The target is a tautomerase family protein from Gammaproteobacteria.

Target sequence: MPLYTVSTFNPIPQDKKQIIAKGITDTHCEITGAPAQFVQVLFFHGIKINKKQIAYVTGSIRSGRDASTKNKIITGFKEVIVNAIVTKQTNDSIGPERVSVVLQDVPAKWAIEGGAIMPEPGQEAEWLEKYAN

Starting nanobody, numbered sequentially along the chain rather than by an antibody scheme: QVQLVESGGGLVQPGGSLRLSCVASGFKFSSLGSNWFRQAPGKEREFVAGVFARSGFPYYADSVKGRFTVSRDDAKNTVYLQMNSLKPEDTGVYYCKRYNISLGETLWGQGTQVTVSS

Computed backbone of the complex, before any changes:
């Protein structure tokens, strides 16, 4: 964790999925300092979404990140997805409003990966030394 | 105090090459990376190429893949766009863009004109 799910109506081409997954991972890790190996990105299609939207992103993130951090994540994800999918934009920033992002806090103790309870934010290095073999 | 400045535009014949530069000043690279956009007269601004800040991973619009290369020099706070095999349809004003995650701001440069004509 985090777990990010990108939902669209039409399938995203594989090369663009790779771009989006890379951009989501880079954005999350730059903002939070978390290790990239914790970031999971899933893609679904065939999801009916609002006509004005191009993608709907849901994210489960570990609790303890403040509103400013969450807003930076949301804004960064919108830009990544718009750049990957939309070839034309105005400088009025209309493009990012076509991506919805919803974040959900999950206590680290309720997340188990590789048979171990996930660390609190900022404690990843010790956890990796203990469990990531 | 925070600026993005593009340079390297000009007039070139079809099949020619140009190298654009985008110099950032007044802040460090702590964003999503850098993006290149272009706008032809009477058309909407469109994405051309980008590079992610953390990974350095480049990505391109379909119309320029294989012809354009984005790169960066972190020591100079500069992002480059190498444009090869230029076509008349590449004509437009090329803009550098960064979203500064720390400030929550989108920054655009002033643009540099690229004209591909015989």
């Amino acid at each position: 964790m985090p777990l990010y799910t990108v939902s669209t109506f039409n399938p995203i081409p594989q090369d663009k999925k790779q771009i989006i997954a890379k951009g989501i991972t880079d954005t999350h890790c730059e903002i939070t300092g978390a290790p990239a190996q914790f970031v999971q990105v899933l893609f679904f299609h065939g999801i009916k979404i609002n006509k004005k939207q191009i993608a709907y992103v849901t994210g489960s993130i570990r609790s303890g990140r403040d509103a400013s951090t969450k807003n930076k994540i949301i804004t960064g994800f919108k830009e990544v997805i718009v750049n990957a999918i939309v070839t034309k934009q105005t400088n009025d920033s209309i493009g990012p409003e076509r991506v919805s992002v919803v974040l959900q806090d999950v206590p680290a103790k309720w997340a188990i990966e590789g048979g171990a309870i996930m660390p609190e934010p900022g404690q990843e290095a010790e956890w990796l030394e203990k469990y990531a073999n | 105090q925070v600026q993005l400045v593009e340079s390297g535009g000009g007039l070139v014949q079809p099949g020619g090459s140009l190298r654009l530069s985008c110099v950032a000043s007044g802040f460090k690279f702590s964003s999503l990376g850098s993006n290149w956009f272009r706008q032809a007269p009477g058309k909407e601004r469109e994405f051309v190429a980008g590079v992610f800040a953390r990974s350095g991973f480049p990505y391109y619009a379909d119309s320029v893949k294989g012809r354009f290369t984005v790169s960066r020099d972190d020591a100079k706070n500069t992002v480059y766009l190498q444009m090869n095999s230029l076509k008349p349809e590449d004509t437009g004003v090329y803009y550098c863009k960064r979203y500064n995650i720390s400030l929550g701001e989108t920054l655009w440069g002033q643009g540099t004109q690229v004209t591909v004509s015989s």

All structures and outcomes described here were predicted by computation, and none was measured in an experiment.

## Trial 1: R54D

The first substitution was R54D, in the binder's CDR2, where the arginine lay against target residues D26 and C29. The predicted grip on the target loosened sharply, and the starting design remained the reference, the best design so far.

The variant could not be placed on the target with confidence. Aspartate is short and negative, so it probably gave up the arginine's packing while bringing a repulsive charge toward the target's D26 and nearby E30.

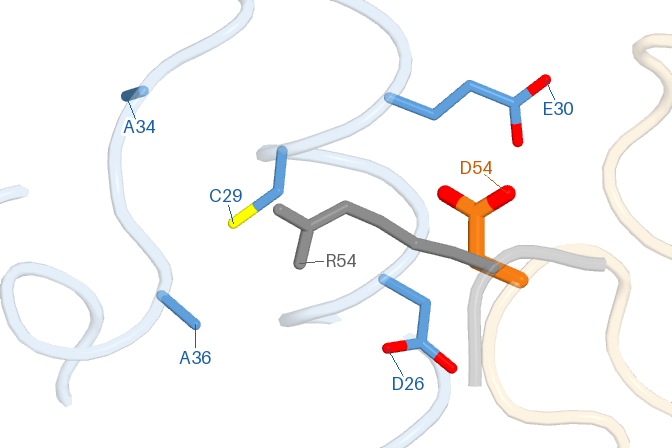
R54D near target D26, C29 and E30, with the old side chain in gray, the new one in orange and target residues in blue. Here and below, any dashes link polar atoms that lie close in one sampled model; some don't hold up in repeat predictions, and the text doesn't count them.

## Trial 2: S30R, F52W, K97Q

Binder S30, in CDR1, grazed target E30. F52, in CDR2, packed against target I19, K22, G23, D26 and V80, and K97, in CDR3, formed a salt bridge with target E79. Against the reference, the S30R/F52W/K97Q variant lost heavily on predicted affinity and was dropped.

No reliable binding arrangement emerged. Tryptophan may have been too large for the site, and neutral glutamine cannot form a salt bridge, but the three effects could not be separated.

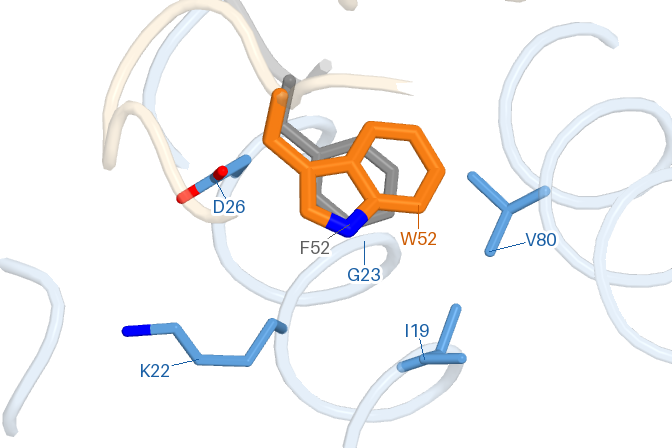
F52W among target I19, K22, G23, D26 and V80.

## Trial 3: I101L

I101L changed a CDR3 residue that rested on target I31 and K72. The computed verdict was an improved binder, and it became the reference.

Leucine kept both contacts and added a backbone hydrogen bond to K72. It has the same size as isoleucine but branches farther from the backbone, which may have let the loop settle more comfortably while preserving hydrophobic packing.

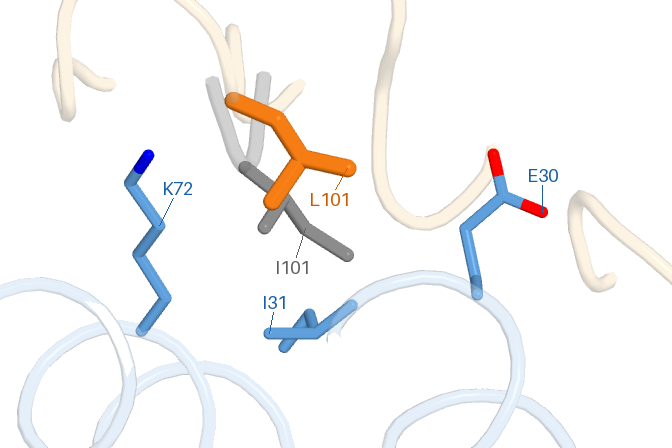
I101L beside target E30, I31 and K72.

## Trial 4: L32I, A53L, Y59L

Binder L32, in CDR1, packed against target T27 and I31. In CDR2, A53 made a backbone hydrogen bond to target D26, while Y59 lay against target I19 and N83 and hydrogen-bonded to the latter. The complex with the L32I/A53L/Y59L variant was predicted to hold far less tightly, so the reference stayed.

The variant's position on the target was uncertain. Extra bulk at 53, altered branching at 32 or loss of the tyrosine's ring and hydroxyl could each have contributed.

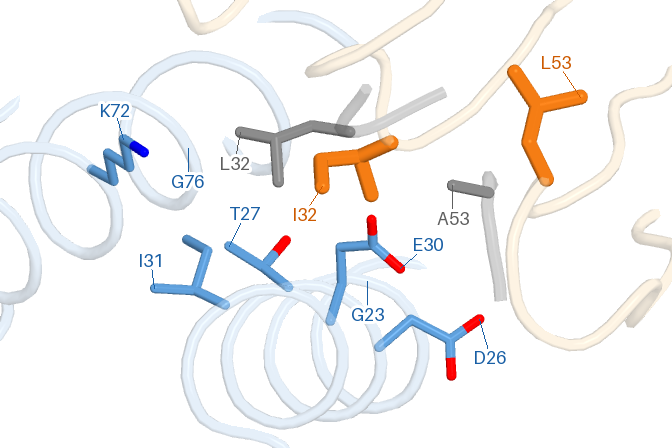
L32I and A53L with surrounding target residues, including D26, T27 and I31.

## Trial 5: F57P

F57P replaced a CDR2 phenylalanine that leaned on target K22. In predicted binding, the variant underperformed the reference by a wide margin and was set aside.

It had no dependable docked structure. An aromatic ring can lie along the hydrocarbon stem of a lysine, and proline probably could not supply that surface. Its restricted backbone may also have distorted the loop.

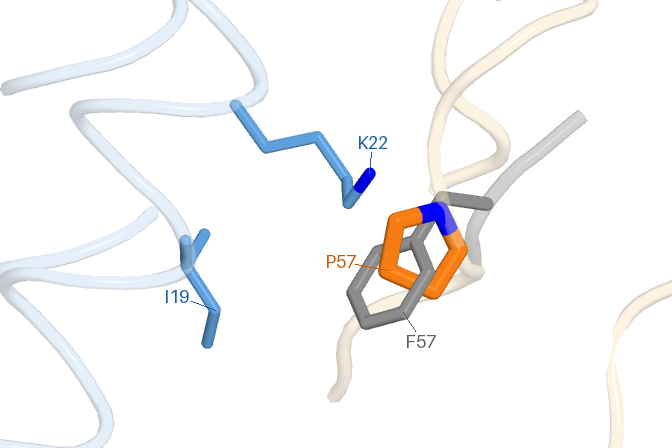
F57P near target I19 and K22, with the variant laid onto the earlier design's pose.

## Trial 6: R54H

Binder R54, now the site of R54H, packed against target D26 and C29 and made a backbone hydrogen bond to D26. The prediction was that R54H strongly disfavored complex formation, and arginine was retained.

Again, no trustworthy placement was found. Histidine is mostly uncharged at neutral pH, so repulsion alone could not explain both results at this position. Aspartate and histidine both lack arginine's reach and dependable positive charge, which probably suited this acidic stretch of the target.

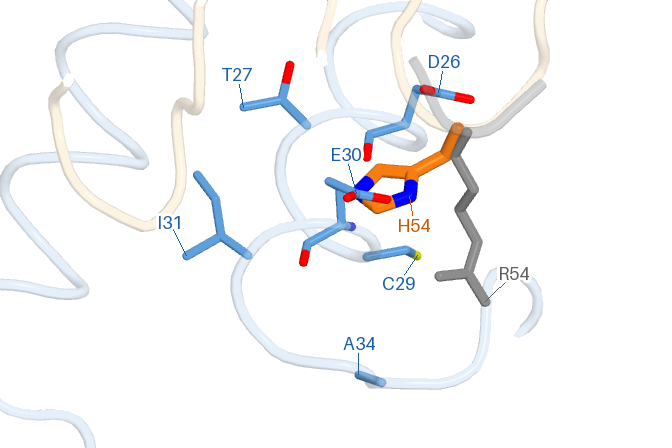
R54H near target D26, C29 and E30, with the variant laid onto the earlier design's pose.

## Trial 7: L101A

L101A shortened the binder leucine that packed against target I31 and K72 and made a backbone hydrogen bond to K72. The modelled grip slackened greatly, leaving the reference unchanged.

Alanine made no lasting contact with the target. Binder L32 also lost its packing on target I31, and hydrogen bonds from binder N35 to target E79 and binder Y59 to target N83 disappeared. A large hydrophobic side chain at 101 therefore seemed to steady the wider interface.

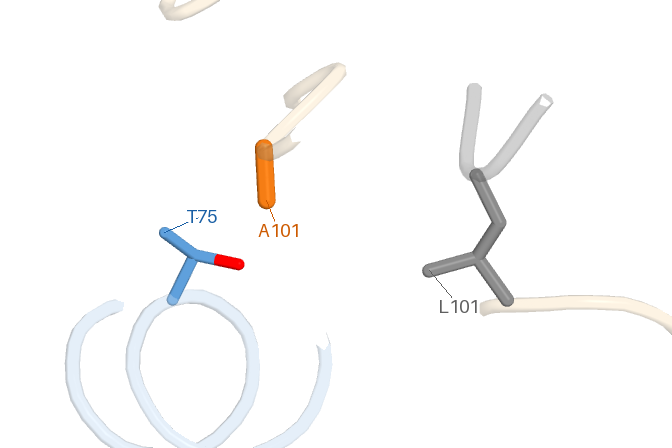
L101A with target T75, the old binder laid onto the new pose.

## Trial 8: K28T, G104E

Neither binder K28, in CDR1, nor G104, in CDR3, touched the target consistently. The K28T/G104E variant beat the reference on predicted affinity, and both substitutions were carried forward.

T28 still made no regular contact, whereas E104 hydrogen-bonded to target S68 and packed against K72. A glutamate beside a lysine offers a plausible explanation, although K28T was never tested separately. The gain came even though binder L32 left target T27 and binder D62 came close to the like-charged target D15.

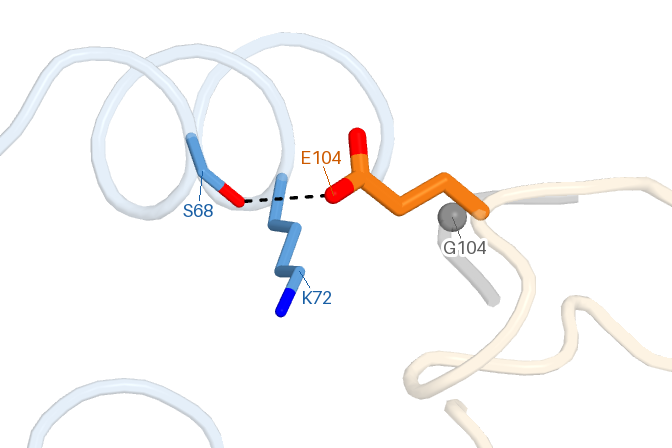
G104E beside target S68 and K72.

## Trial 9: G33I, S55H

Binder G33, in CDR1, only brushed target E79. S55, in CDR2, held target D26 with two hydrogen bonds, one through the backbone. The G33I/S55H variant was predicted to be a severely impaired binder and was discarded.

I33 packed against target E79, V80 and N83, but H55 scarcely reached D26, and the binder shifted. Other contacts were exchanged, with binder L32 moving from target I31 to T27 and binder F47 leaving target N83. Crowding at 33, the lost bonds at 55, or both may have outweighed the new packing.

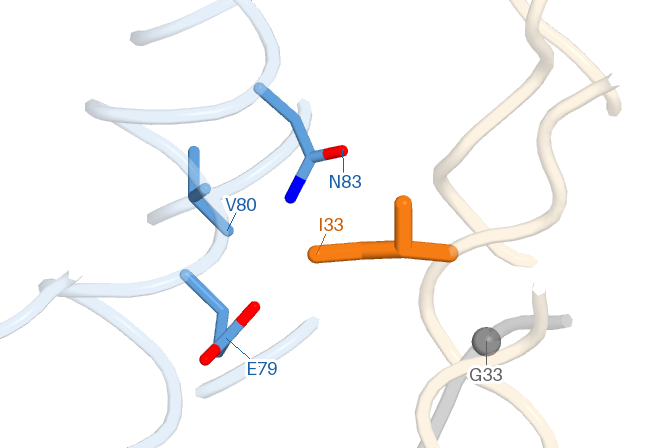
G33I against target E79, V80 and N83.

## Trial 10: S55G, L101A

S55G removed the binder side chain that hydrogen-bonded to target D26. L101A trimmed a residue that now had packing and a backbone hydrogen bond with target K72. The complex was predicted to be much weaker than that of the reference, which was kept.

No convincing bound structure was obtained. Because L101A alone had been very damaging in trial 7, it may have been sufficient here, leaving the effect of S55G unknown.

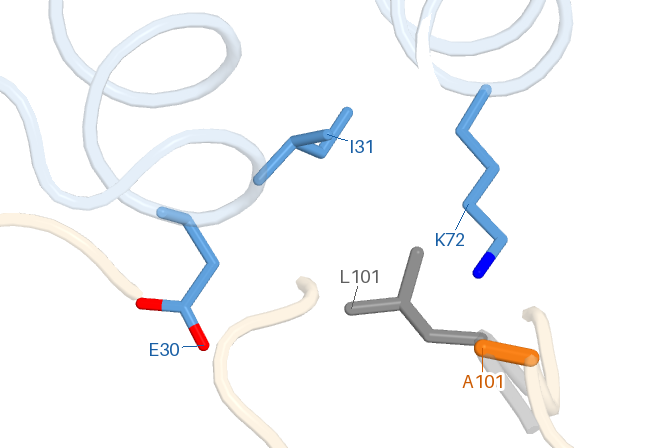
L101A near target E30, I31 and K72, with the variant laid onto the earlier design's pose.

## Trial 11: F29S, P58T, S102N

These substitutions fell in the binder's CDR1, CDR2 and CDR3, respectively, at residues with no stable target contact. The F29S/P58T/S102N variant outperformed the reference in predicted binding and replaced it.

Of the new residues, only N102 reached the target, lightly touching K72. The binder shifted, however. Its L32 traded target I31 for E79 and V80, and its framework R45 gained a backbone-to-backbone hydrogen bond with target Q89. Binder N35 lost its bond to target E79, and binder F47 its packing on target N83. The benefit may have come indirectly through loop shape, but the contacts singled out no substitution.

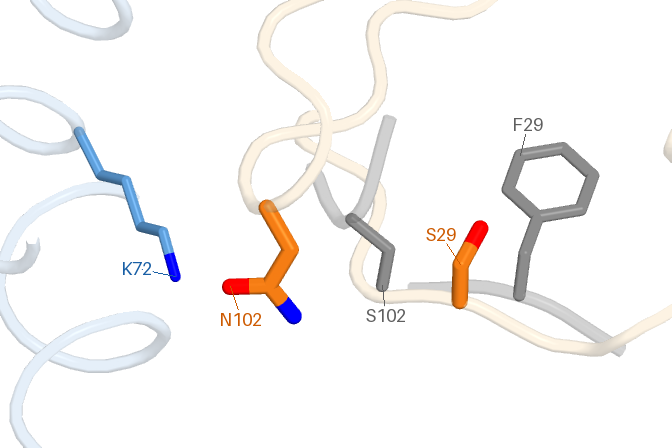
S102N and F29S with target K72, the old binder laid onto the new pose.

## Trial 12: F57L

F57L exchanged a binder ring that now spread across target Q18, I19 and K22 for a branched aliphatic group. The substitution was predicted to disfavor complex formation markedly, and F57 stayed.

Leucine touched only K22. Binder L32, N35 and E44 also lost contacts with target V80, N83 and T90, respectively. Together with the proline result, this suggested that the site needed a broad, flat ring and that hydrophobicity alone was insufficient.

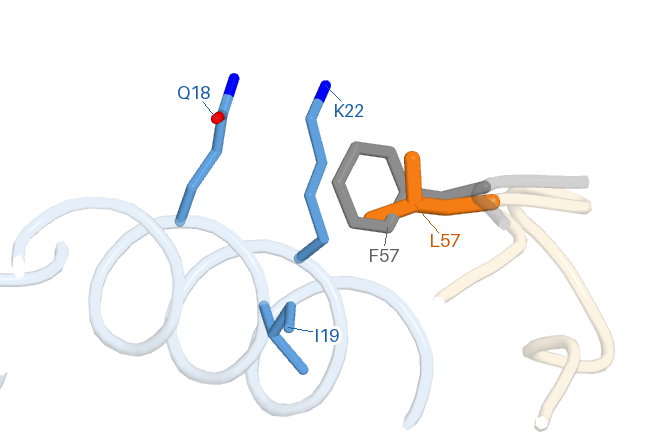
F57L beside target Q18, I19 and K22.

## Trial 13: S30G, Y99F, T106S

Binder S30 packed against target E30 and hydrogen-bonded to it. In CDR3, Y99 hydrogen-bonded to target T75 and lay against E79, which binder T106 just skimmed. The predicted grip of the S30G/Y99F/T106S variant neither tightened nor loosened appreciably, so the reference stood.

G30 kept only a faint contact with E30, F99 packed against T75 and E79, and S106 still skimmed E79. Elsewhere, binder F52 gained packing on target V80, while binder F47 lost packing on target T87 and binder K97 its hydrogen bond to target N83. The lost hydrogen bonds were apparently either worth little or offset by packing.

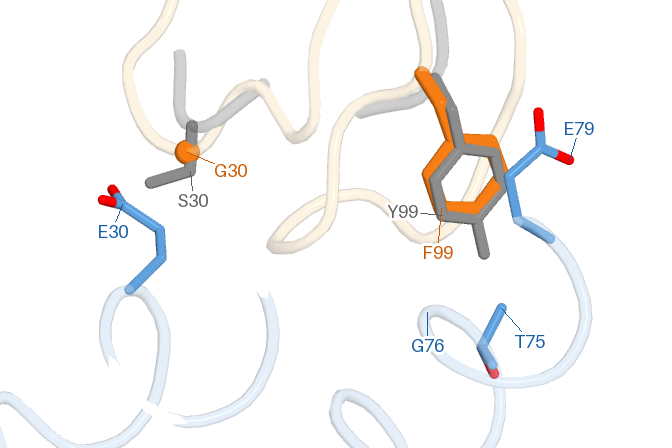
Y99F and S30G with target E30, T75, G76 and E79.

## Trial 14: F52Y, Y99F, T106S

F52Y added a hydroxyl to the binder ring resting on target I19, K22 and G23. It came with Y99F and T106S, at residues that contacted target T75 and E79 as just described. This variant roughly tied with the reference on predicted affinity and was not adopted.

Y52 preserved the packing and hydrogen-bonded to the backbone of I19. F99 and S106 behaved as before, and binder K97 again lost its bond to target N83. Small gains and losses might have cancelled, or each substitution might have been nearly neutral.

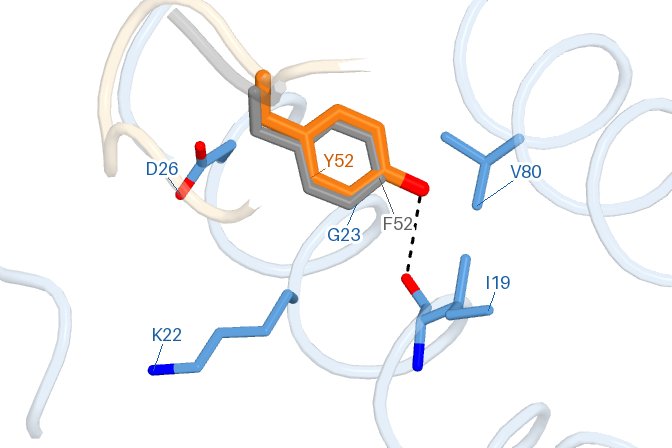
F52Y among target I19, K22, G23, D26 and V80.

## Trial 15: F52Y

Here F52Y was made alone, again changing the binder ring that lay on target I19, K22 and G23. The computed verdict was an essentially equivalent binder, and the reference kept its phenylalanine.

The packing persisted and the bond to the I19 backbone reappeared. A new hydrogen bond need not help, because the groups involved must first give up bonds to water. This result also suggested that Y99F and T106S together had cost little in trial 14.

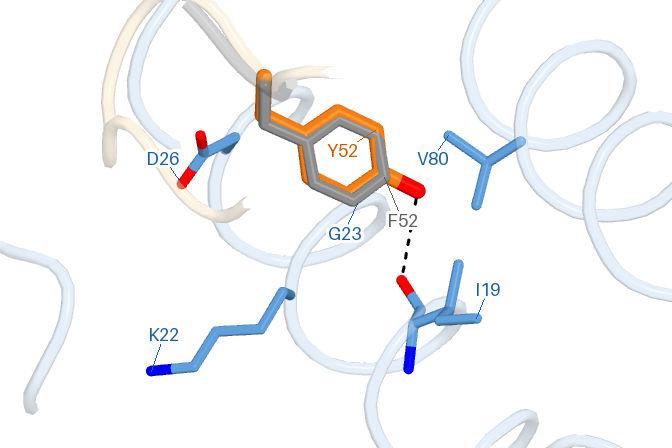
The single substitution F52Y with target I19, K22, G23, D26 and V80.

## Trial 16: G33A

G33A added a methyl group to a binder residue that no longer touched the target consistently. The complex was predicted to hold about as tightly as that of the reference, and glycine stayed.

A33 likewise made no persistent contact. Binder L32 gained packing on target T27, while binder E104 lost packing on target T75. There seemed to be room for a methyl group but little for it to do.

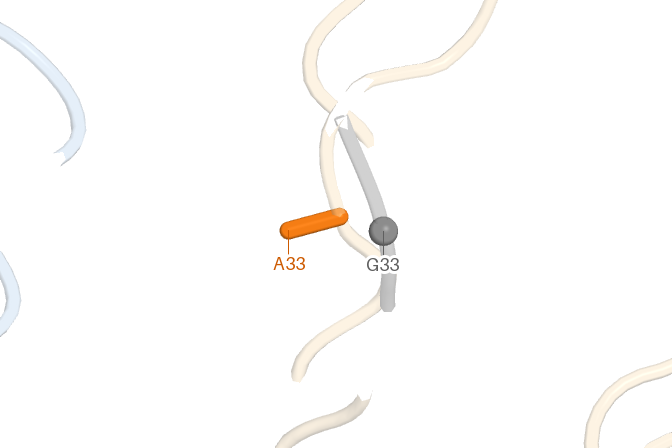
G33A, with no target residue close enough to be drawn.

## The resulting design

The best design came from trial 11 and carried K28T, F29S, P58T, I101L, S102N and G104E. It was predicted to bind far better than the starting nanobody, and its interface was modelled with confidence.

Final sequence: QVQLVESGGGLVQPGGSLRLSCVASGFTSSSLGSNWFRQAPGKEREFVAGVFARSGFTYYADSVKGRFTVSRDDAKNTVYLQMNSLKPEDTGVYYCKRYNLNLEETLWGQGTQVTVSS

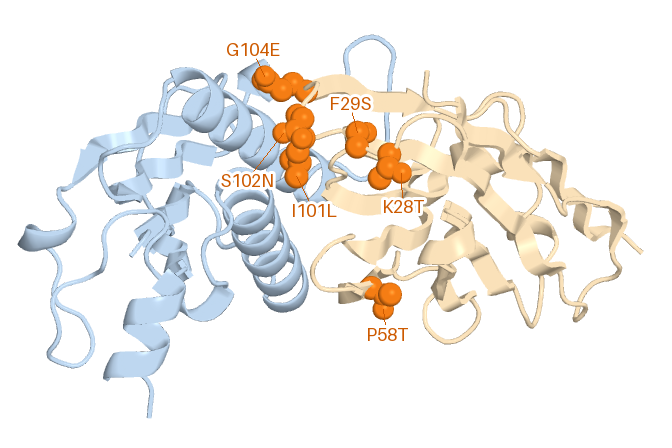
The final complex, with the target in pale blue, the binder in pale orange and side chains that differ from the start as orange spheres.

## What the target wants from a binder

The predictions favored a binder that covered the target's helices around Q18–I31 and K72–N83. On the first, CDR2 supplied aromatic rings: phenylalanine at 57 over Q18, I19 and K22, and phenylalanine or tyrosine at 52 over I19, K22 and G23. Position 54 favored arginine, which packed along target D26, C29 and E30 and, in the final design, formed a salt bridge with E30. Binder S55 hydrogen-bonded to D26, although its importance was never isolated.

In CDR3, position 101 favored a large hydrophobic side chain, with leucine the best tried; it finally packed against target T27, E30 and I31. Glutamate at 104, beside target K72 and T75, belonged to a favorable pair of substitutions, and either tyrosine or phenylalanine appeared acceptable at 99. Binder K97 and K65 formed salt bridges with target E79 and D15, respectively, and framework F37, E44, R45 and F47 met the target's T87–T90 loop, but none of these was tested alone.

The predictions argued most clearly against replacing R54 with aspartate or histidine, removing the aromatic ring at 57 and shrinking 101 to alanine. Bulkier residues at 33, 53 and 55, and tryptophan at 52, appeared only in unfavorable combinations, so they remained suspect without being individually ruled out.